Target, a DUF2470 domain-containing protein from Actinomycetes: MTGRPHRTAPDDAGHPSDADPGKPLDADAGQPFDADTVHAVCRHMNADHADDSLLICRTLGGCPDATRARATGLDADGMDFAVAVAGIEVPVRIPFARRISERAEIRQEVVRMYEQACDALGVPPRSAERNSRSRPGLK

Starting binder, a nanobody numbered sequentially along its chain: EVQLVESGGGLVQAGGSLRLFCAASGFTVSNGLFAWLRQAPGKRREWVALINSLDQTYYADSVKDRFTISRDNAKNTVSLQMNSLKPEDTAIYFCARLSRGDKALWGQGTQVTVSS

Co-folded model of the target and the binder:
């Protein structure tokens, strides 16, 4: 991608894109997932994989005492959760191993995070997750 | 015997800075999940900043890039550096430890007043 990562990017006076690892996540930065995709992934996680989200947030999310975790969003660089700890809902963001651009990569990253959480807790991952071919939200 | 005590609040002009401290007694701040919350008059308490057991930090959008939460294990404190203060930041600021169980451990709060 040597040419022009954002040929149509706006001139963007006032964009607050300073903080971080050099990734340009502005509104025009080529966010690869539209709102419908983000909502569908979060709904699937919350309906069918809430326990996985909790394990991920307890380990990779640094909230070992969390009692619930709800997926609230994602972008090319990570997934966001709202996590209940001690009766208070707090944010957690789990970065992906690398910036992604394809829907299939979301599922790969969720599986990776789940497997890492299982490893950190010393529990075996579900065999159905490893054997699944194509599931509506997650692998 | 186990408690959190906030300090460092006060009156400051808009654009100014304050640093709040949250001192823990009876337990250590290392590896703990700590949050700063604030409550303006007539409003619900809202979270402001969080530092988790991996030292990852999170901020409410209204304070992002202006506030910094940090942990000092040697002094057994959690602090909140508040820069570029606005009148909308006026509130009682509370430190909380969020741990196993149903209840957070709260401090008594410290008042921050930002005048225009």

The site spans the target's helical residues Thr59 to Gly61, the loop from Gly62 to Asp65, and a largely strand-forming stretch from Val85 to Arg93. The binder approaches with all three CDRs and framework residues Trp47 and Trp106. Every structure here is predicted, and every outcome is calculated from those models, not measured. The starting binder is the first baseline.

Step 1 is L54Y/R100D/D102I. In the baseline, Leu54 rests on target Gly62, Arg100 forms a salt bridge and a backbone hydrogen bond with target Asp65, and Asp102 grazes target Ala86 and Gly87. The variant is a far poorer predicted binder and has no reliable placement. Asp100 may repel Asp65, though the other replacements could also contribute.

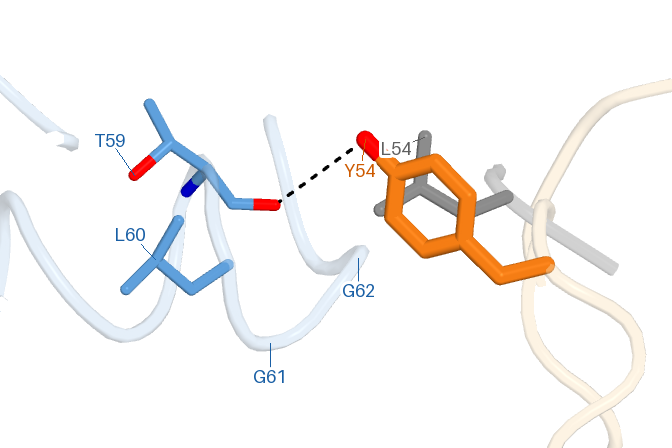
L54Y near target Thr59 to Gly62, with the old side chain gray, the new one orange and target residues blue. Throughout, dashed lines are the polar contacts of just the one model drawn; the text follows the consensus of the predictions, so the two can differ.

Step 2, L33M/L54F/R100G, again changes Leu54 and Arg100, along with CDR1's Leu33, which lies against target Cys63 and Val85. It scores far below the baseline. Met33 keeps both partners, Phe54 adds target Thr59, and Gly100 retains the backbone bond without the salt bridge. With so much preserved, the contacts do not explain the size of the drop.

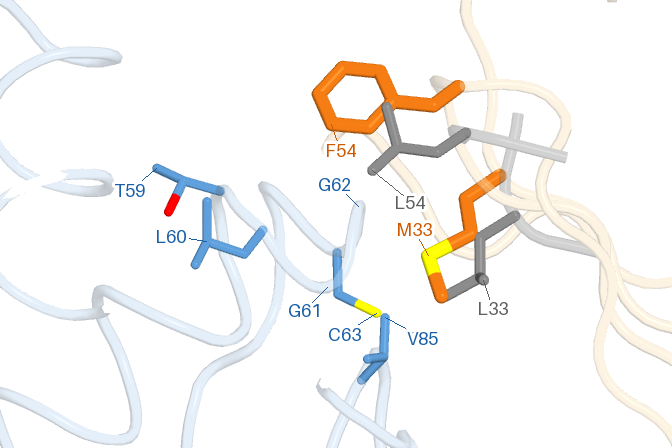
L54F and L33M beside target Thr59 to Cys63 and Val85.

Step 3 tries S53D/L54M in CDR2. Both old residues touch target Gly62, and Ser53 also hydrogen-bonds to its backbone. The calculation strongly disfavors the pair and gives no dependable pose. A carboxylate may be hard to accommodate so close to the target's main chain.

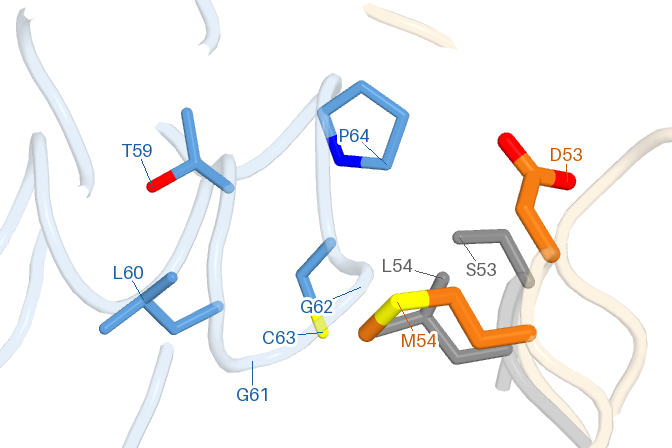
S53D and L54M alongside target Thr59 to Pro64.

Step 4 is S53Y/Y58S/A104Y. Besides Ser53 at Gly62, it replaces Ala104, which skims target Ala86, and Tyr58, which covers target Pro91, Val92 and Arg93 and hydrogen-bonds to the Arg93 backbone. The set is predicted to be highly deleterious, and docking becomes uncertain. Crowding at 53 and loss of the broad ring at 58 are both plausible causes.

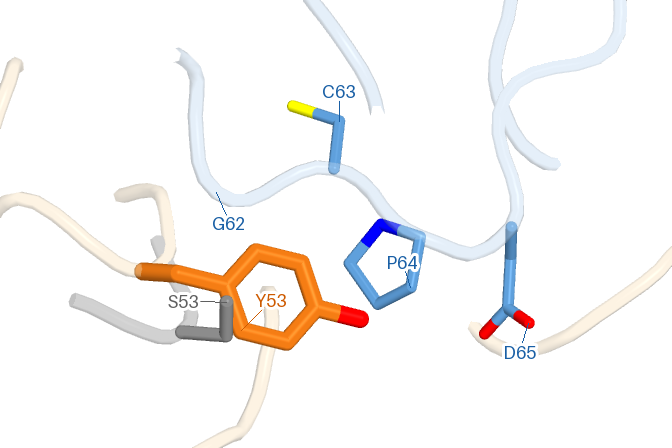
S53Y next to target Gly62 to Asp65.

Step 5, L98P/A104Y, alters CDR3, where Leu98 sits against target Val85 and Ala86 and Ala104 lightly meets Ala86. This variant scores below the baseline. Tyr104 bonds to the Val85 backbone and contacts Ala86 and Ile88, but Pro98 keeps only Val85. Binder Arg100 also loses its backbone bond and packing with Asp65, and Trp106 leaves target Ile88. These losses may outweigh what the tyrosine adds.

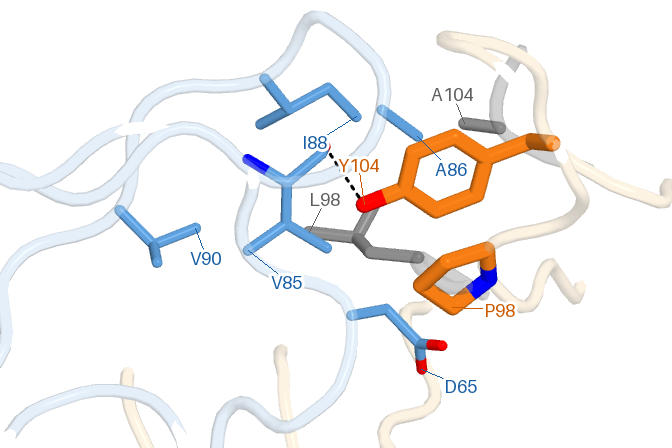
L98P and A104Y among target Val85, Ala86 and Ile88.

In step 6, L33P/Y58E replaces the leucine on target Cys63 and Val85 and the tyrosine on target Pro91 to Arg93. The result is a much poorer predicted binder with no trustworthy pose. Proline may distort the strand at the end of CDR1, while glutamate offers little of a ring's flat surface.

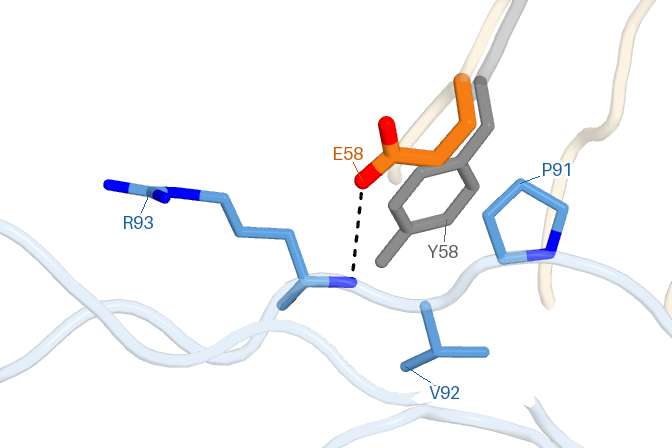
Y58E opposite target Pro91, Val92 and Arg93.

Step 7, Q56L/A104L, changes two peripheral residues: Gln56 brushes target Leu60 to Gly62, and Ala104 brushes Ala86. It is heavily disfavored by the calculation. No convincing complex emerges, and the faint original contacts do not explain why.

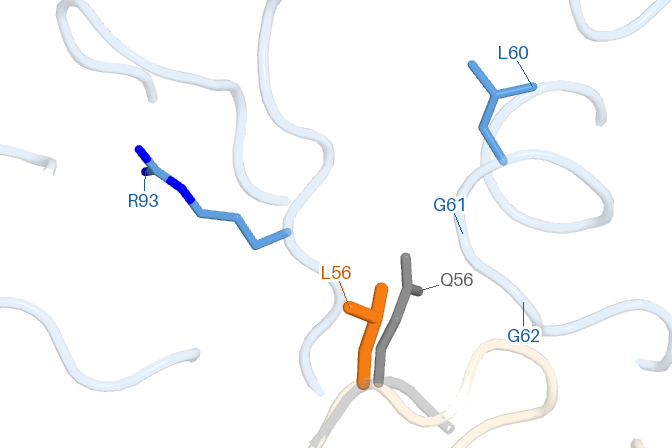
Q56L near target Leu60 to Gly62 and Arg93.

Step 8 is Q56T/S99M/K103R. Gln56 skims the target's helix end, Ser99 skims target Asp65, Val85 and Ala86, and Lys103 skims Ala86. The combination is predicted to be deleterious. Thr56 has no lasting contact, and Met99 and Arg103 remain marginal. Binder Asp102 gains packing on Ala86 and a bond to the Gly87 backbone, but the Arg100 backbone bond and the contact of Trp106 with Ile88 disappear. Both also vanish in step 5, suggesting that they matter.

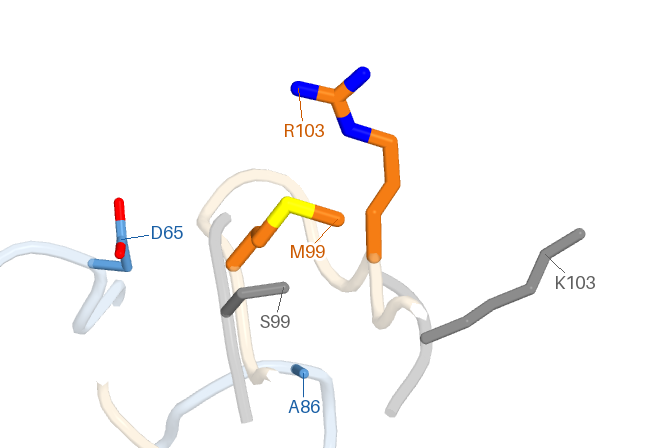
S99M and K103R near target Asp65 and Ala86.

Step 9, S53A/S99G/R100P, replaces the serine bonded to target Gly62, the lightly engaged Ser99, and the arginine paired with target Asp65. The variant is a far better predicted binder and becomes the baseline, with all three replacements carried forward. Ala53 gives up a hydrogen bond but keeps the main-chain pairing with Gly62 and adds nonpolar contact with target Pro64. Pro100 only grazes Asp65, which now bonds to the backbone of binder Gly101, so the salt bridge is dispensable in this setting. Flexible glycine beside rigid proline may shape a turn that suits Asp65, although no replacement can be credited alone.

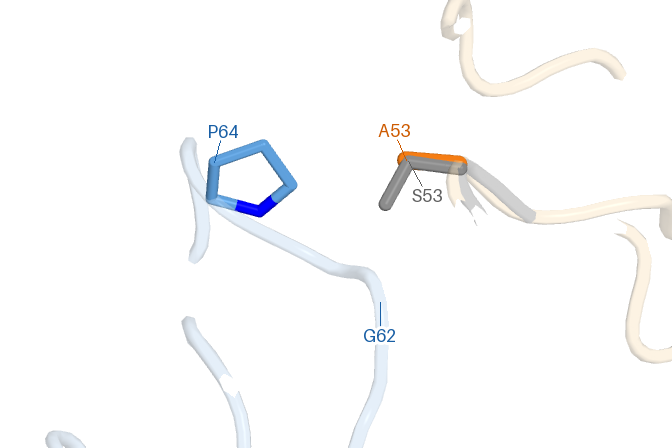
S53A beside target Gly62 and Pro64.

Step 10 is N31G/T57I, at CDR1 and CDR2 positions that make no persistent contact with the target. It scores above the baseline, and both replacements are kept. Neither new residue engages the target, but binder Gln56 gains a hydrogen bond to the backbone of target Leu60. The benefit is probably indirect, perhaps because isoleucine steadies the neighboring strand or glycine relaxes CDR1.

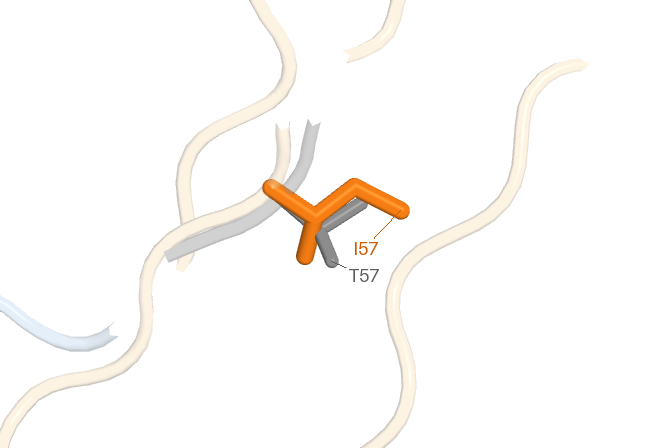
T57I, with no target residue near enough to draw.

Step 11 tests A53G/L54I/Y58R. Ala53 lies on target Gly62 and Pro64, Leu54 now on target Leu60 and Gly62, and Tyr58 on target Pro91 to Arg93. The calculation strongly disfavors the set and cannot place it with confidence. Glycine removes the methyl group facing Pro64, and arginine puts a positive charge near Arg93; either could be costly.

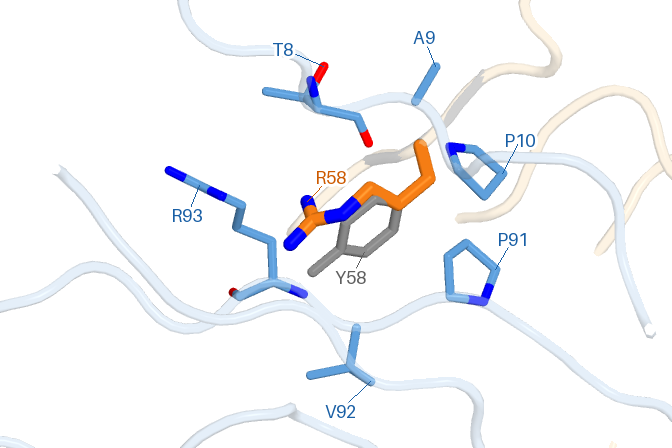
Y58R, overlaid on the baseline pose, near target Pro10 and Pro91 to Arg93.

Step 12, Y59L/A104W, replaces Tyr59, which has no regular target partner, and Ala104, at the edge of target Ala86. It falls far below the baseline, without a credible pose. Every variant with a larger residue at 104 has fared worse, hinting at limited room, though each carries other changes.

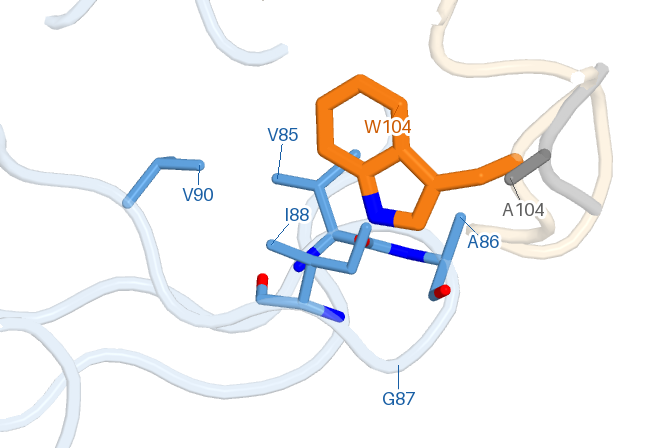
A104W, overlaid on the baseline pose, near target Val85 to Ile88.

In step 13, A53L/Y58K changes the alanine against target Gly62 and Pro64 and the tyrosine across target Pro91 to Arg93. The pair is predicted to be strongly deleterious. Leu53 keeps the main-chain bond and Pro64, but Lys58 holds only Pro91. The binder shifts, parting its Leu33 from target Cys63 and its Leu98 from target Ile88, a contact the baseline now has. Extra bulk at 53 and a weaker hold at 58 could both displace it.

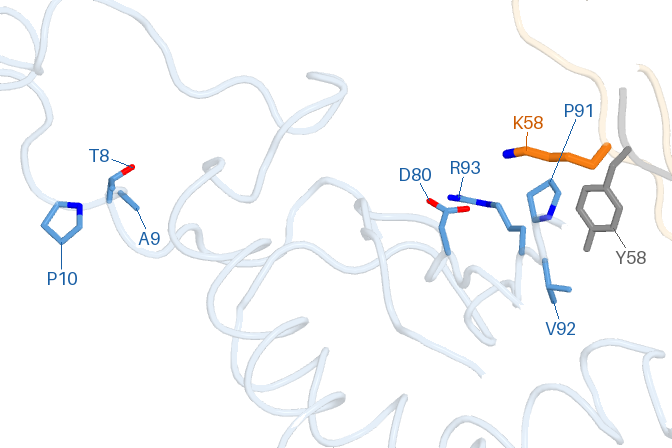
Y58K near target Pro10 and Pro91 to Arg93.

Step 14 is L33I/G99S. Leu33 bridges target Cys63 and Val85, while Gly99 passes close to target Asp65, Val85 and Ala86. This is a much poorer predicted binder. Ile33 retains only Cys63, Ser99 stays marginal, and Leu98 trades Ile88 for Ala86. Gln56 loses its bond to Leu60, and Tyr58 its packing on Arg93. Isoleucine's earlier branch may fit less well than leucine's, or the restored serine may disturb the CDR3 turn.

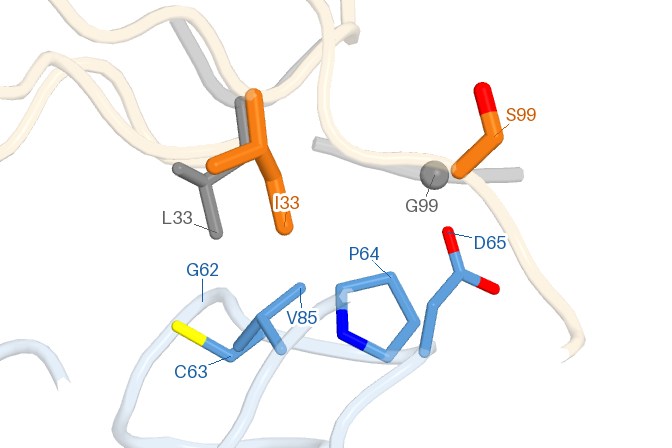
L33I and G99S near target Cys63, Asp65 and Val85.

Step 15, L50R/Y58M/D102E, replaces Leu50 on target Val90, Tyr58 on target Pro91 to Arg93, and Asp102, which skims target Thr67 and Ala86. It scores far below the baseline. Arg50 bonds to the Pro91 backbone instead of covering Val90, Met58 keeps Pro91 and Val92 but not Arg93, and Glu102 pairs its main chain with target Gly87. The pose moves, breaking contact between Leu33 and Cys63 and the bonds from Gln56 and Gly101. The new polar links seem a poor exchange for the original fit.

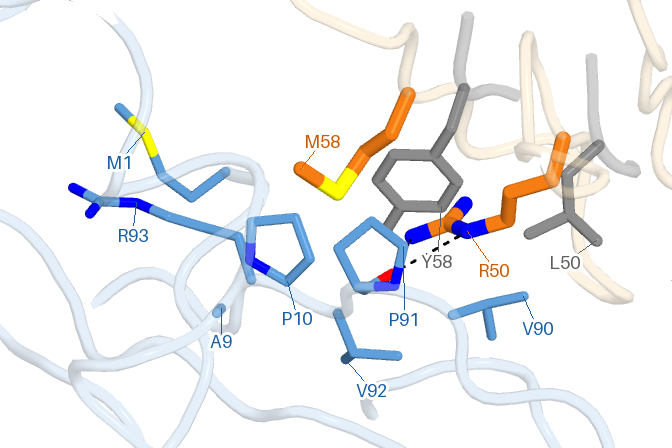
Y58M and L50R along target Val90 to Arg93.

Step 16, Y58D/K103R, changes the same tyrosine and the lysine that brushes target Ala86. The calculation disfavors it by a wide margin. Arg103 remains peripheral and Asp58 scarcely reaches Pro91, while Leu98 loses Ile88 and Gly101 its bond to Asp65. Loss of the ring is the likelier cause, since a short carboxylate cannot cover the strand.

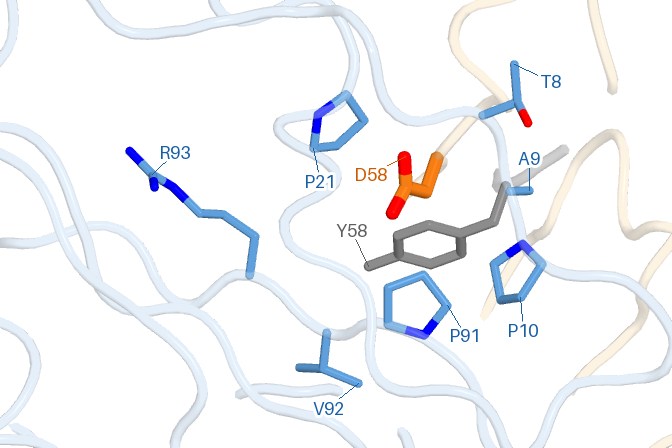
Y58D facing target Pro91 to Arg93.

Step 17 is L33Y/L54R/I57V. Leu33 contacts target Cys63 and Val85, Leu54 contacts target Leu60 and Gly62, and Ile57 has no stable partner. The set is predicted to be highly deleterious, leaving the pose unresolved. A large ring at 33 or a charge at 54 may be ill suited to these close, nonpolar contacts.

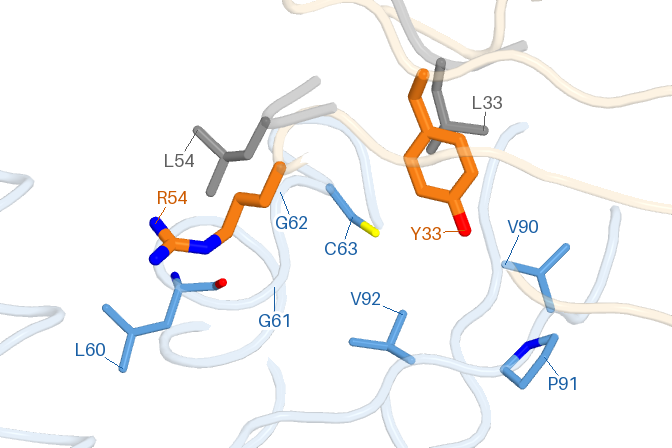
L33Y and L54R near target Leu60 to Cys63 and Val90.

The best design is the baseline from step 10, carrying N31G/S53A/T57I/S99G/R100P. It is a far better predicted binder than the start, with a confidently modelled interface.

Final sequence: EVQLVESGGGLVQAGGSLRLFCAASGFTVSGGLFAWLRQAPGKRREWVALINALDQIYYADSVKDRFTISRDNAKNTVSLQMNSLKPEDTAIYFCARLGPGDKALWGQGTQVTVSS

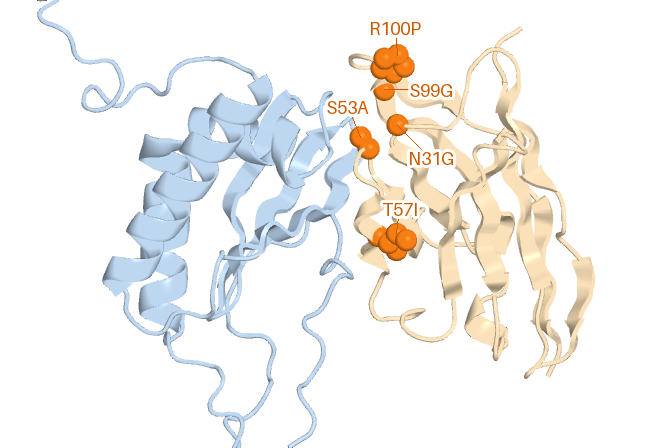
The final complex, with the target pale blue, the binder pale orange and side chains that differ from the start as orange spheres.

For this target, the predictions favor nonpolar cover of the strands and hydrogen bonds to exposed backbone. Binder Tyr58 supplies both along target Pro91 to Arg93, and every variant lacking it scores far lower. Hydrophobic side chains complete the surface: Trp47 on target Pro91, Leu50 on Val90, Leu33 on Cys63 and Val85, Leu98 on Val85 and Ile88, and Trp106 on Ile88. Against target Leu60 to Pro64, the favored arrangement is a small alanine at 53 and leucine at 54, with Asn52 and Gln56 bonding to the target's main chain. At target Asp65, the models prefer the design with Gly99 and Pro100, whose Gly101 backbone replaces the need for a salt bridge. Away from the contact surface, Gly31 and Ile57 are favored as a pair.

The calculations argue against bulk at 53 or 104, charge at 50, 53, 54 or 58, and replacing the leucines at 33, 54 and 98. Because every step combines replacements, these preferences remain inferences about individual positions.